# Tuning a minibinder against an anti-sigma factor antagonist

The target was an anti-sigma factor antagonist.

Target sequence: MPAYHDTDAAFGMRAPHPEDPRVVALWGELDILAAHHLADRLQNLFPGQGGTLVADLRDVTFLDCSGLSMLLRVQERLRARQARLILVLTDPFLLRVIRLAGLADALRVAADLDSALSWPTRDVPA

Starting binder sequence: MSEESEEQEEFIRIMKLFNERMQRLFEAYEYAKENGNEEMAEIIRREMRRQRKSDREFLREFLERQ

Predicted structure:
């Protein structure tokens, strides 16, 4: 599969964190182009059965239906392999986008990296 | 029906409209790329970037009116 290359890219994914390879950062505008180019790369970051992949979204500036759908698809693919996705997101505007889209209970959103890495092994009932 | 419920319905409607428009542009972009028309692909990519900025500004203003 050829890698997408655009010297004027509006989005991206940084290499997994060297101190914790289960953490990957996304940045920029997560829209239909981002969904098309990043979904496979993110899904291929499998943390092992029972593991957690943390997507750090604190440098993300835009999130629309396509970006949200990408995150949900990655979450589902990880769940099918007995792993889970946790998001780190603090931008109040983007948090409101998630809430108004009706996804507050469907996505696991932590306020910081420590909270995401300490997320309970079992989902807490709402 | 509460004001929050009406706001949520209108927000979702706007998001769907913006997504549908961007999806049409993306399909046109893909078609140009598949046919080797790099000039047209770049024109469409710039339009997608412009529409994304416009959509972002509208949504911010919509949410700030609360």

All structures and binding outcomes here were computed, and none was measured.

## Trial 1: F11Y+L63D

In the starting binder, the first baseline, Phe11 rested against the target's Val97 and Leu100. Binder Leu63 lay on target Phe93 and made a backbone hydrogen bond to Arg96. With F11Y+L63D included, the binder was predicted to underperform the baseline.

The variant could not be placed reliably on the target and was dropped. Adding a hydroxyl and a charge beside a greasy surface was probably costly, though neither replacement could be blamed alone.

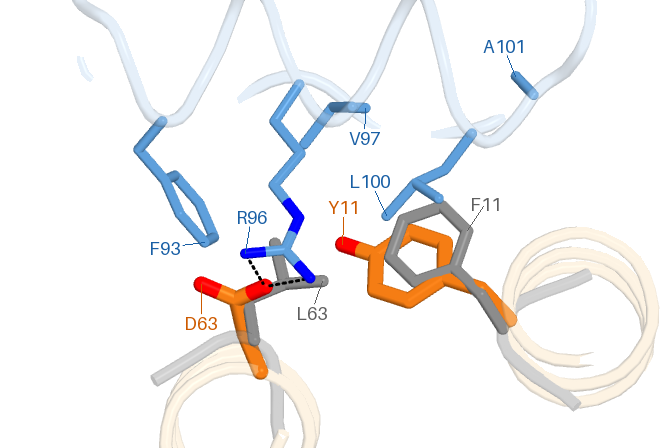
L63D and F11Y with target Phe93, Arg96, Val97, Leu100 and Ala101, showing old side chains in gray, new ones in orange and target residues in blue. Throughout, dashed lines are the polar contacts of just the one model drawn; the description keeps to bonds found in a majority of the models.

## Trial 2: E7K+R60Q

Binder Glu7 formed a salt bridge with target Arg96, while binder Arg60 leaned on target Phe93. The E7K+R60Q variant was expected to bind about as well as the baseline, and was not kept.

Lys7 only grazed target Leu100, and Gln60 still met Phe93. Elsewhere, binder Leu63 reached target Leu100 and binder Gln66 left target Arg96. The salt bridge seemed dispensable in this combination.

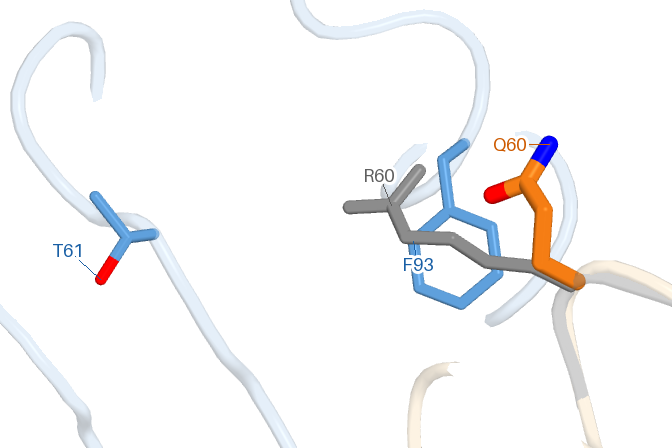
R60Q with the target's Thr61 and Phe93.

## Trial 3: R60V

This time binder Arg60, the neighbor of target Phe93, was replaced alone. The prediction for R60V pointed to little change in affinity, and the baseline stayed.

Valine kept the Phe93 contact, and binder Glu7 picked up target Leu100. Since arginine, glutamine and valine all sat against the ring, this contact apparently needed no charge.

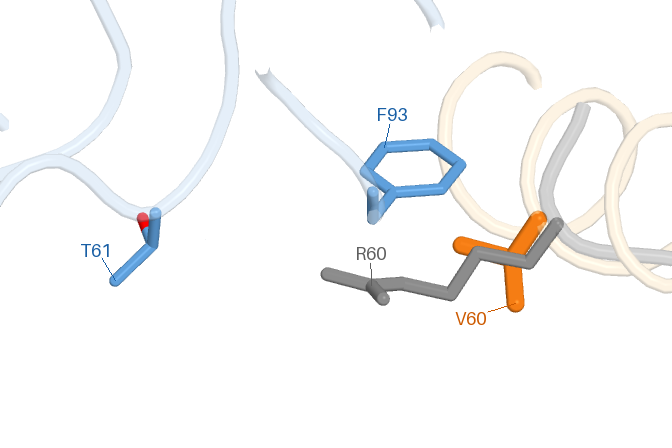
R60V with the target's Thr61 and Phe93.

## Trial 4: L63F

Near the end of the binder's second helix, Leu63 touched target Phe93 and made a backbone hydrogen bond to Arg96. For L63F, the model returned improved binding, making this the new baseline.

Phe63 kept that bond and spread across the target's Phe93, Arg96, Val97 and Leu100. Binder Tyr29 also gained target Leu33, and binder Arg56 gained Phe93. The broad, nonpolar ring probably covered this largely hydrophobic patch more fully than leucine could.

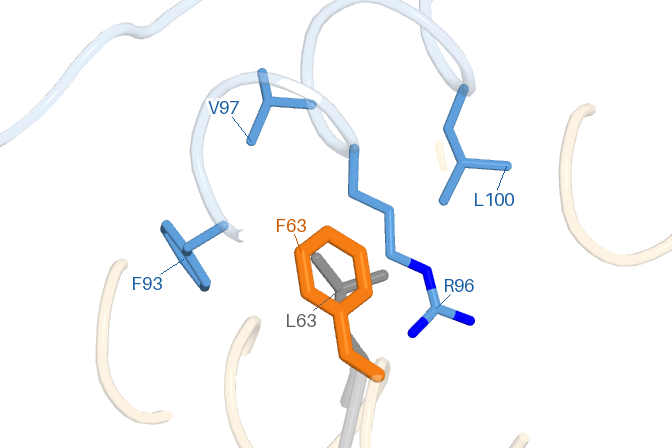
L63F with the target's Phe93, Arg96, Val97 and Leu100.

## Trial 5: N19Q+E30M

On the binder's first helix, Asn19 touched target Cys65 and hydrogen-bonded to Ser66, while Glu30 only brushed target His36. The model suggested that N19Q+E30M enhanced recognition of the target, and both replacements were carried forward.

Gln19 preserved the asparagine's contacts and Met30 settled against His36, although binder Gln23 lost target Ile32. A flexible methionine lying on the histidine ring was a plausible source of the gain, but the pair was not separated.

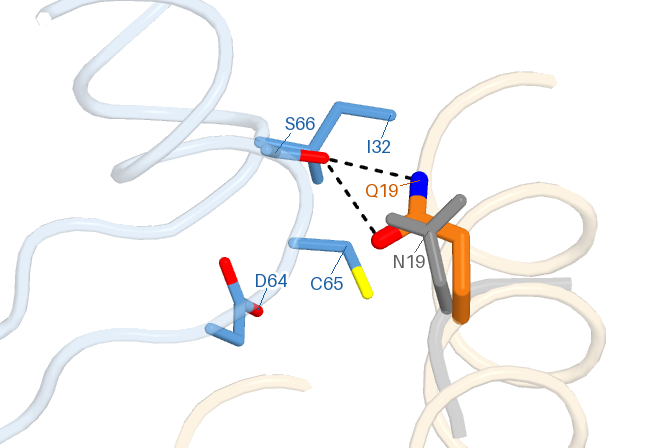
N19Q with the target's Ile32, Asp64, Cys65 and Ser66.

## Trial 6: R49K

Arg49, on the binder's second helix, hydrogen-bonded to the backbone of target Asp8. Predicted affinity for R49K was lower than the baseline's, so arginine stayed.

Lys49 lost the bond and merely skimmed target Asp6. Positive charge alone seemed insufficient: arginine's longer reach and forked hydrogen-bonding tip probably mattered.

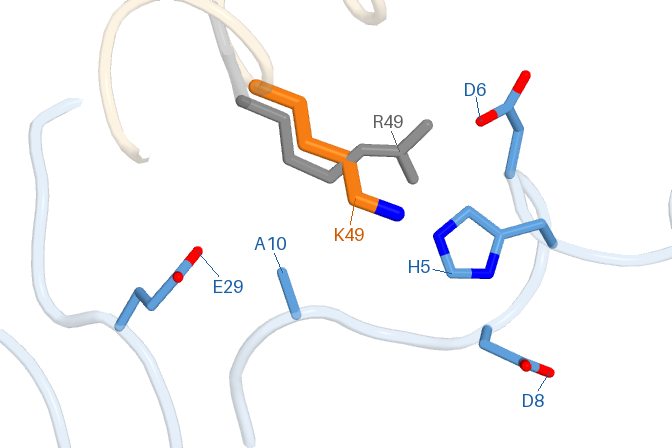
R49K with the target's His5, Asp6, Asp8, Ala10 and Glu29.

## Trial 7: M30L+R49N

Binder Met30 lay against target His36, and binder Arg49 held the backbone of target Asp8. As long as it carried M30L+R49N, the binder was expected to trail the baseline, and the pair was discarded.

Leu30 hardly reached His36 and Asn49 found no lasting partner, though binder Arg45 gained a hydrogen bond to target Tyr4. Both new side chains were shorter, so lost reach at either position could have explained the result.

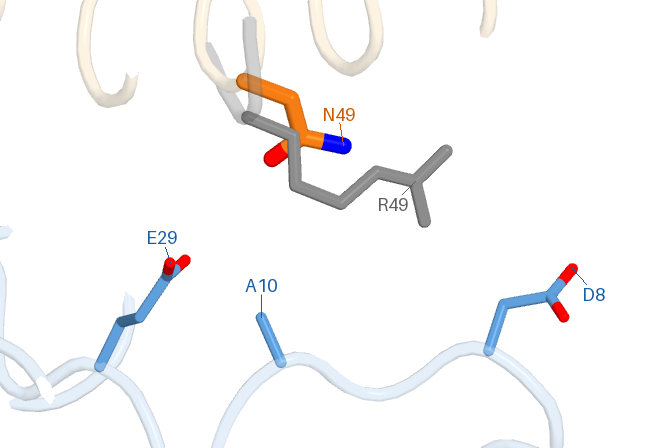
R49N with the target's Asp8, Ala10 and Glu29.

## Trial 8: F62L

The binder's own Phe62, on the second helix, had no persistent contact with the target. The F62L variant was predicted to be less able to bind, and was set aside.

Leu62 made no lasting contact either, but neighboring Phe63 lost its packing against the target's Phe93, Arg96 and Val97. Binder Arg60 gained a salt bridge to target Asp91. The ring at position 62 may have worked indirectly, holding Phe63 in place.

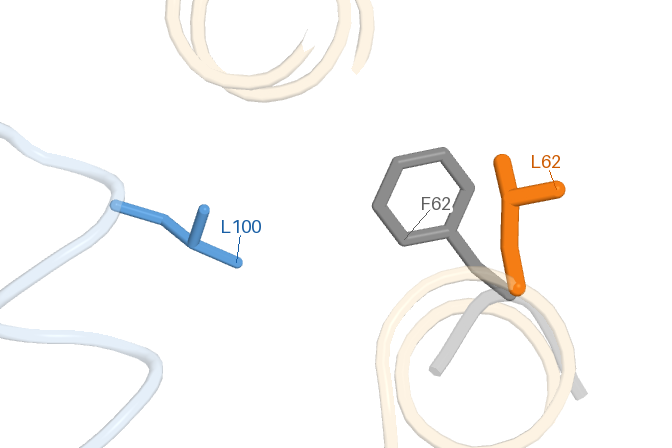
The binder's F62L with the target's Leu100.

## Trial 9: Q19R

Binder Gln19 sat against target Cys65 and hydrogen-bonded to Ser66. The calculation flagged Q19R as a possible loss of affinity, and glutamine was retained.

Arg19 gave up those contacts without finding steady new ones. A site that accepted both asparagine and glutamine probably suited a neutral amide better than a long, charged side chain.

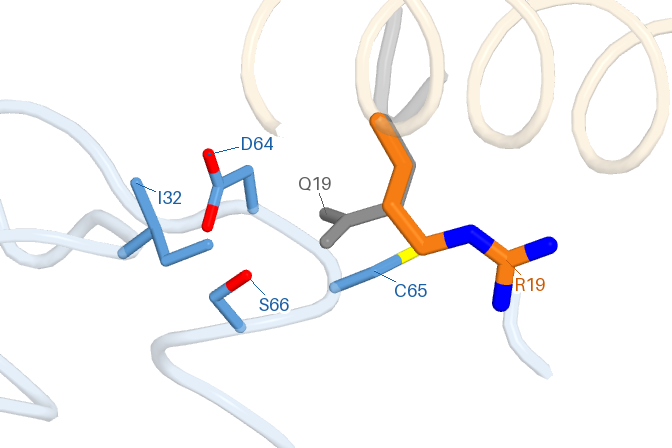
Q19R with the target's Ile32, Asp64, Cys65 and Ser66.

## Trial 10: E4A+F63H

Binder Glu4 formed a salt bridge with target Arg99, and binder Phe63 covered the target's Phe93, Arg96, Val97 and Leu100. Modelling E4A+F63H gave impaired binding, so the baseline held.

Ala4 had no stable partner, while His63 touched only Phe93 and Arg96 and lost the backbone hydrogen bond. Other contacts shifted too, with binder Phe11 trading target Ala101 for Phe93. The missing salt bridge, the smaller and more polar ring, or both could have been responsible.

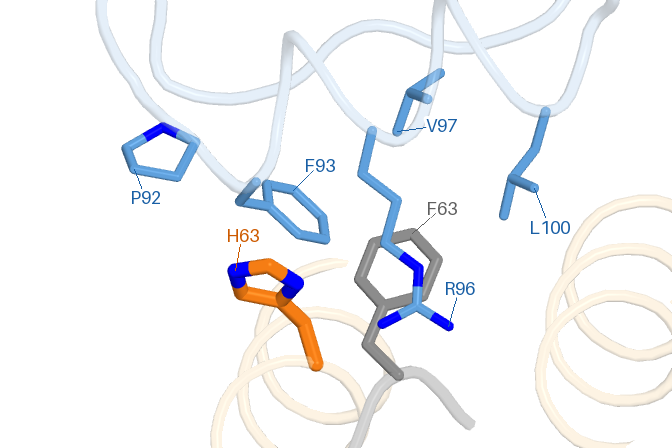
F63H with the target's Pro92, Phe93, Arg96, Val97 and Leu100.

## Trial 11: F63L

This trial returned binder Phe63, which spanned the target patch from Phe93 to Leu100, to its original leucine. The model indicated that F63L hindered recognition, and phenylalanine stayed.

Leu63 kept target Phe93 and Arg96, including the backbone bond, but missed Val97 and Leu100. Binder Leu59 also slipped off Phe93. As in trial 4, being hydrophobic seemed to be only part of the requirement, with size and shape supplying the rest.

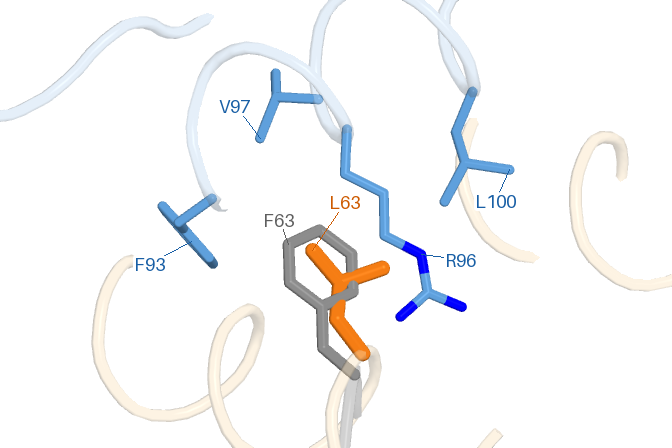
F63L with the target's Phe93, Arg96, Val97 and Leu100.

## Trial 12: M15E+F63A

Met15, on the binder's first helix, rested on target Asp64 and Cys65, while binder Phe63 covered the patch around target Val97. Computed affinity for M15E+F63A was far below the baseline's, and neither replacement was kept.

No trustworthy bound arrangement emerged. Glutamate would have put a negative charge near Asp64, and alanine removed the aromatic ring, so either could have contributed.

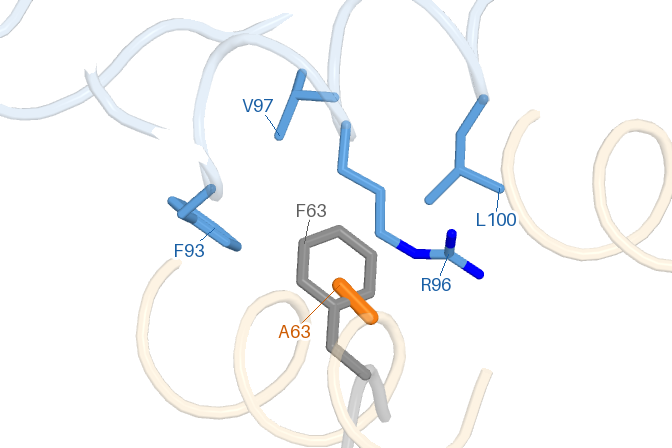
F63A with the target's Phe93, Arg96, Val97 and Leu100.

## Trial 13: F26Y+R49Q

Binder Phe26 nestled among the target's Ile32, Leu33 and His36, and binder Arg49 bonded to the backbone of target Asp8. With F26Y+R49Q in place, predicted binding fell short of the baseline, which was retained.

Tyr26 kept the same neighbors, but Gln49 made no sustained contact. Binder Met30 lost His36, and binder Arg56 exchanged its salt bridge with target Glu29 for a hydrogen bond to the backbone of target Thr61. The decline matched the other Arg49 replacements, although tyrosine may have shared in it.

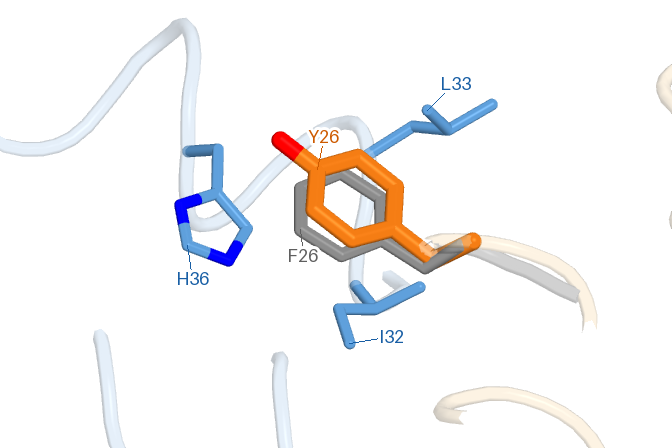
F26Y with the target's Ile32, Leu33 and His36.

## Trial 14: F11Q

Phe11, on the binder's first helix, pressed against the target's Val97, Leu100 and Ala101. The F11Q replacement was expected to leave the binder much less able to bind, and was rejected.

The model found no dependable placement for the variant. Because this replacement came alone, it suggested that Phe11 was an anchor, whose fit against nonpolar side chains a polar amide could not reproduce.

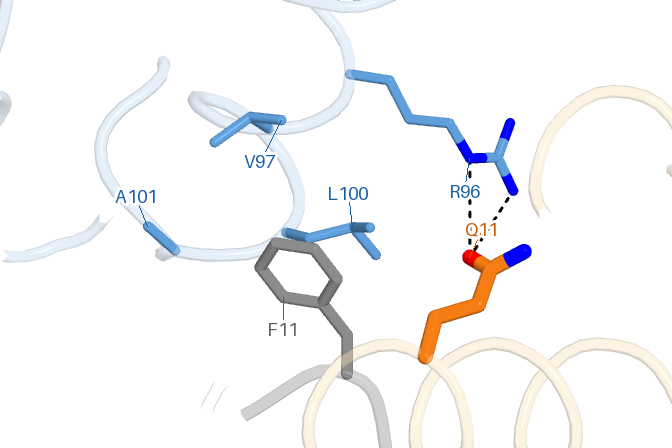
F11Q with the target's Arg96, Val97, Leu100 and Ala101.

## Trial 15: M30E+F63H

Binder Met30 touched target His36, and binder Phe63 lay across the patch around target Val97. The prediction for M30E+F63H signalled a possible large loss of affinity, leaving the baseline unchanged.

The complex was too uncertain for its contacts to be read. F63H had fared less badly alongside E4A, which hinted that Met30 mattered, though no trial changed position 30 alone.

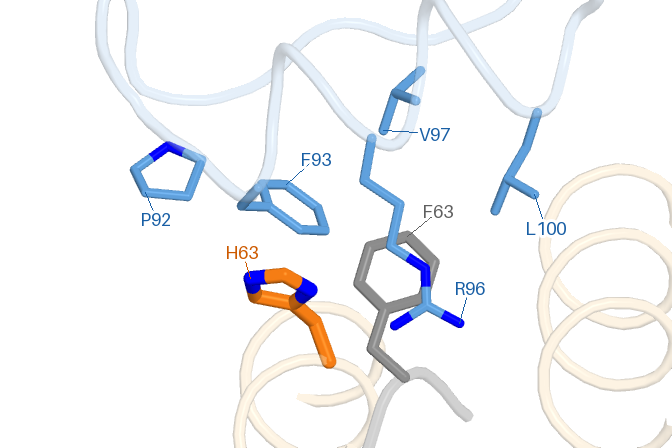
F63H beside the target's Pro92, Phe93, Arg96, Val97 and Leu100.

## Trial 16: R52T

Arg52, on the binder's second helix, lay against the target's Glu29, Asp31 and Phe62, forming salt bridges with the acidic residues. For R52T, the model reported greatly improved binding, and the variant became the baseline.

Thr52 kept the same neighbors and hydrogen-bonded to Asp31. Around it, binder Lys53 formed a salt bridge with target Glu29, binder Asp55 met target Phe62, and binder Arg49 packed against target Asp8. Compact threonine may have let the helix sit more snugly, bringing nearby side chains into play and more than repaying the lost salt bridges.

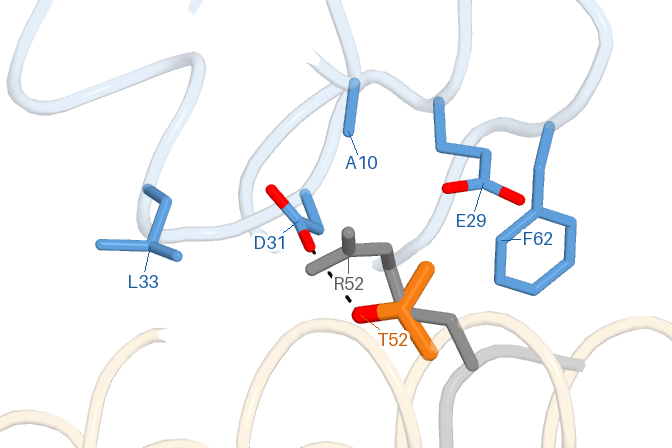
R52T with the target's Ala10, Glu29, Asp31, Leu33 and Phe62.

## Trial 17: R45K+Q66N

Binder Arg45 made only glancing contact with target Asp8 and Leu33, as did the binder's terminal Gln66 with target Arg96. The model suggested that R45K+Q66N had little effect on recognition, and the pair was not adopted.

Lys45 brushed Leu33 and Asn66 brushed Arg96, while binder Arg49 lost its packing on Asp8. These conservative replacements at lightly engaged positions probably had little to disturb.

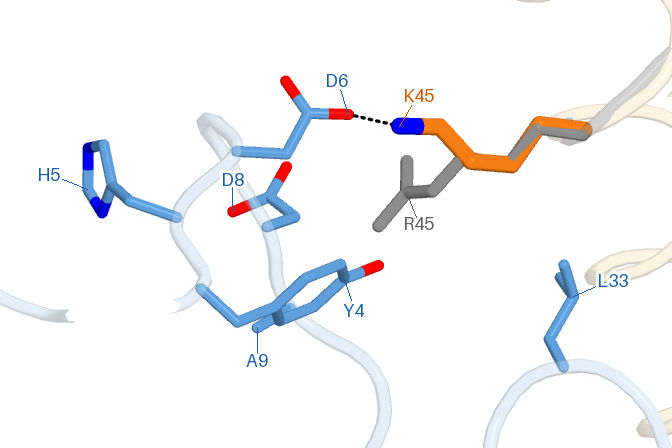
R45K with the target's Tyr4, His5, Asp6, Asp8, Ala9 and Leu33.

## Trial 18: F63E

Binder Phe63 touched the target's positively charged Arg96 as well as Phe93, Val97 and Leu100. Modelled affinity for F63E came out lower than the baseline's, so it was not kept.

Glu63 formed a salt bridge with Arg96 and still met Phe93, but let go of Val97 and Leu100. Among other shifts, binder Arg60 paired with target Asp91 and binder Lys53 lost target Glu29. The new charge pairs apparently could not make up for the lost hydrophobic coverage.

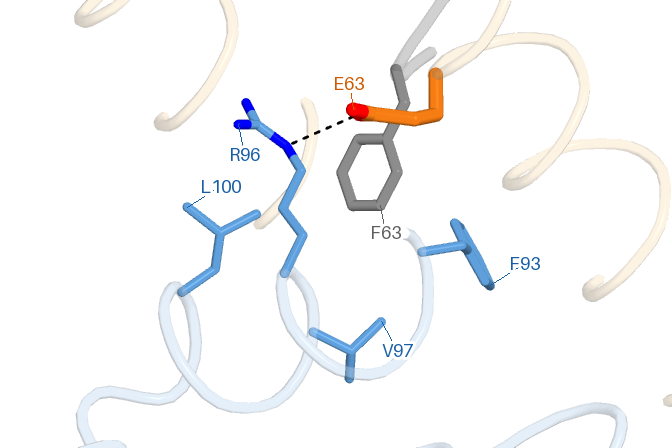
F63E with the target's Phe93, Arg96, Val97 and Leu100.

## What this target wants from a binder

The best design carried N19Q+E30M+R52T+L63F. It was predicted to bind far better than the starting binder, and its interface was modelled with confidence.

Final binder sequence: MSEESEEQEEFIRIMKLFQERMQRLFEAYMYAKENGNEEMAEIIRREMRRQTKSDREFLREFFERQ

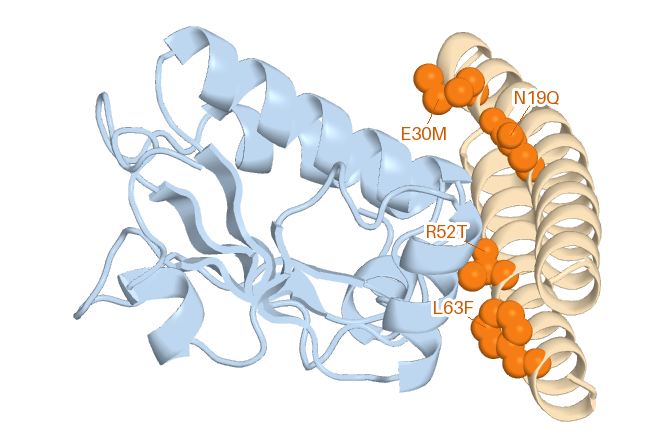
The whole final complex, with the target in pale blue, the binder in pale orange and the side chains that differ from the start as orange spheres.

The predictions favored large, nonpolar rings over the target patch formed by Phe93, Val97, Leu100 and Ala101. Binder Phe11 and Phe63 supplied them, and the binder's Phe62 appeared to give indirect support. Along the first helix, the favored design placed Met15 and the neutral Gln19 by target Cys65, Phe26 by target Ile32, and Met30 by target His36. The evidence for binder positions 15, 26 and 30 came only from paired replacements.

Facing the target's acidic Asp8, Glu29 and Asp31, the predictions preferred arginine at binder position 49 and a small, hydrogen-bonding threonine at 52, with binder Lys53 and Arg56 pairing with Glu29. Binder positions 7, 45, 60 and 66 tolerated the replacements tried.

The changes to avoid, as modelled, were smaller or more polar side chains at binder positions 11 and 63, leucine at 62, arginine at 19, and shorter substitutes for Arg49. Overall, the predictions favored side chains that fit their site over ones that merely offered an opposite charge.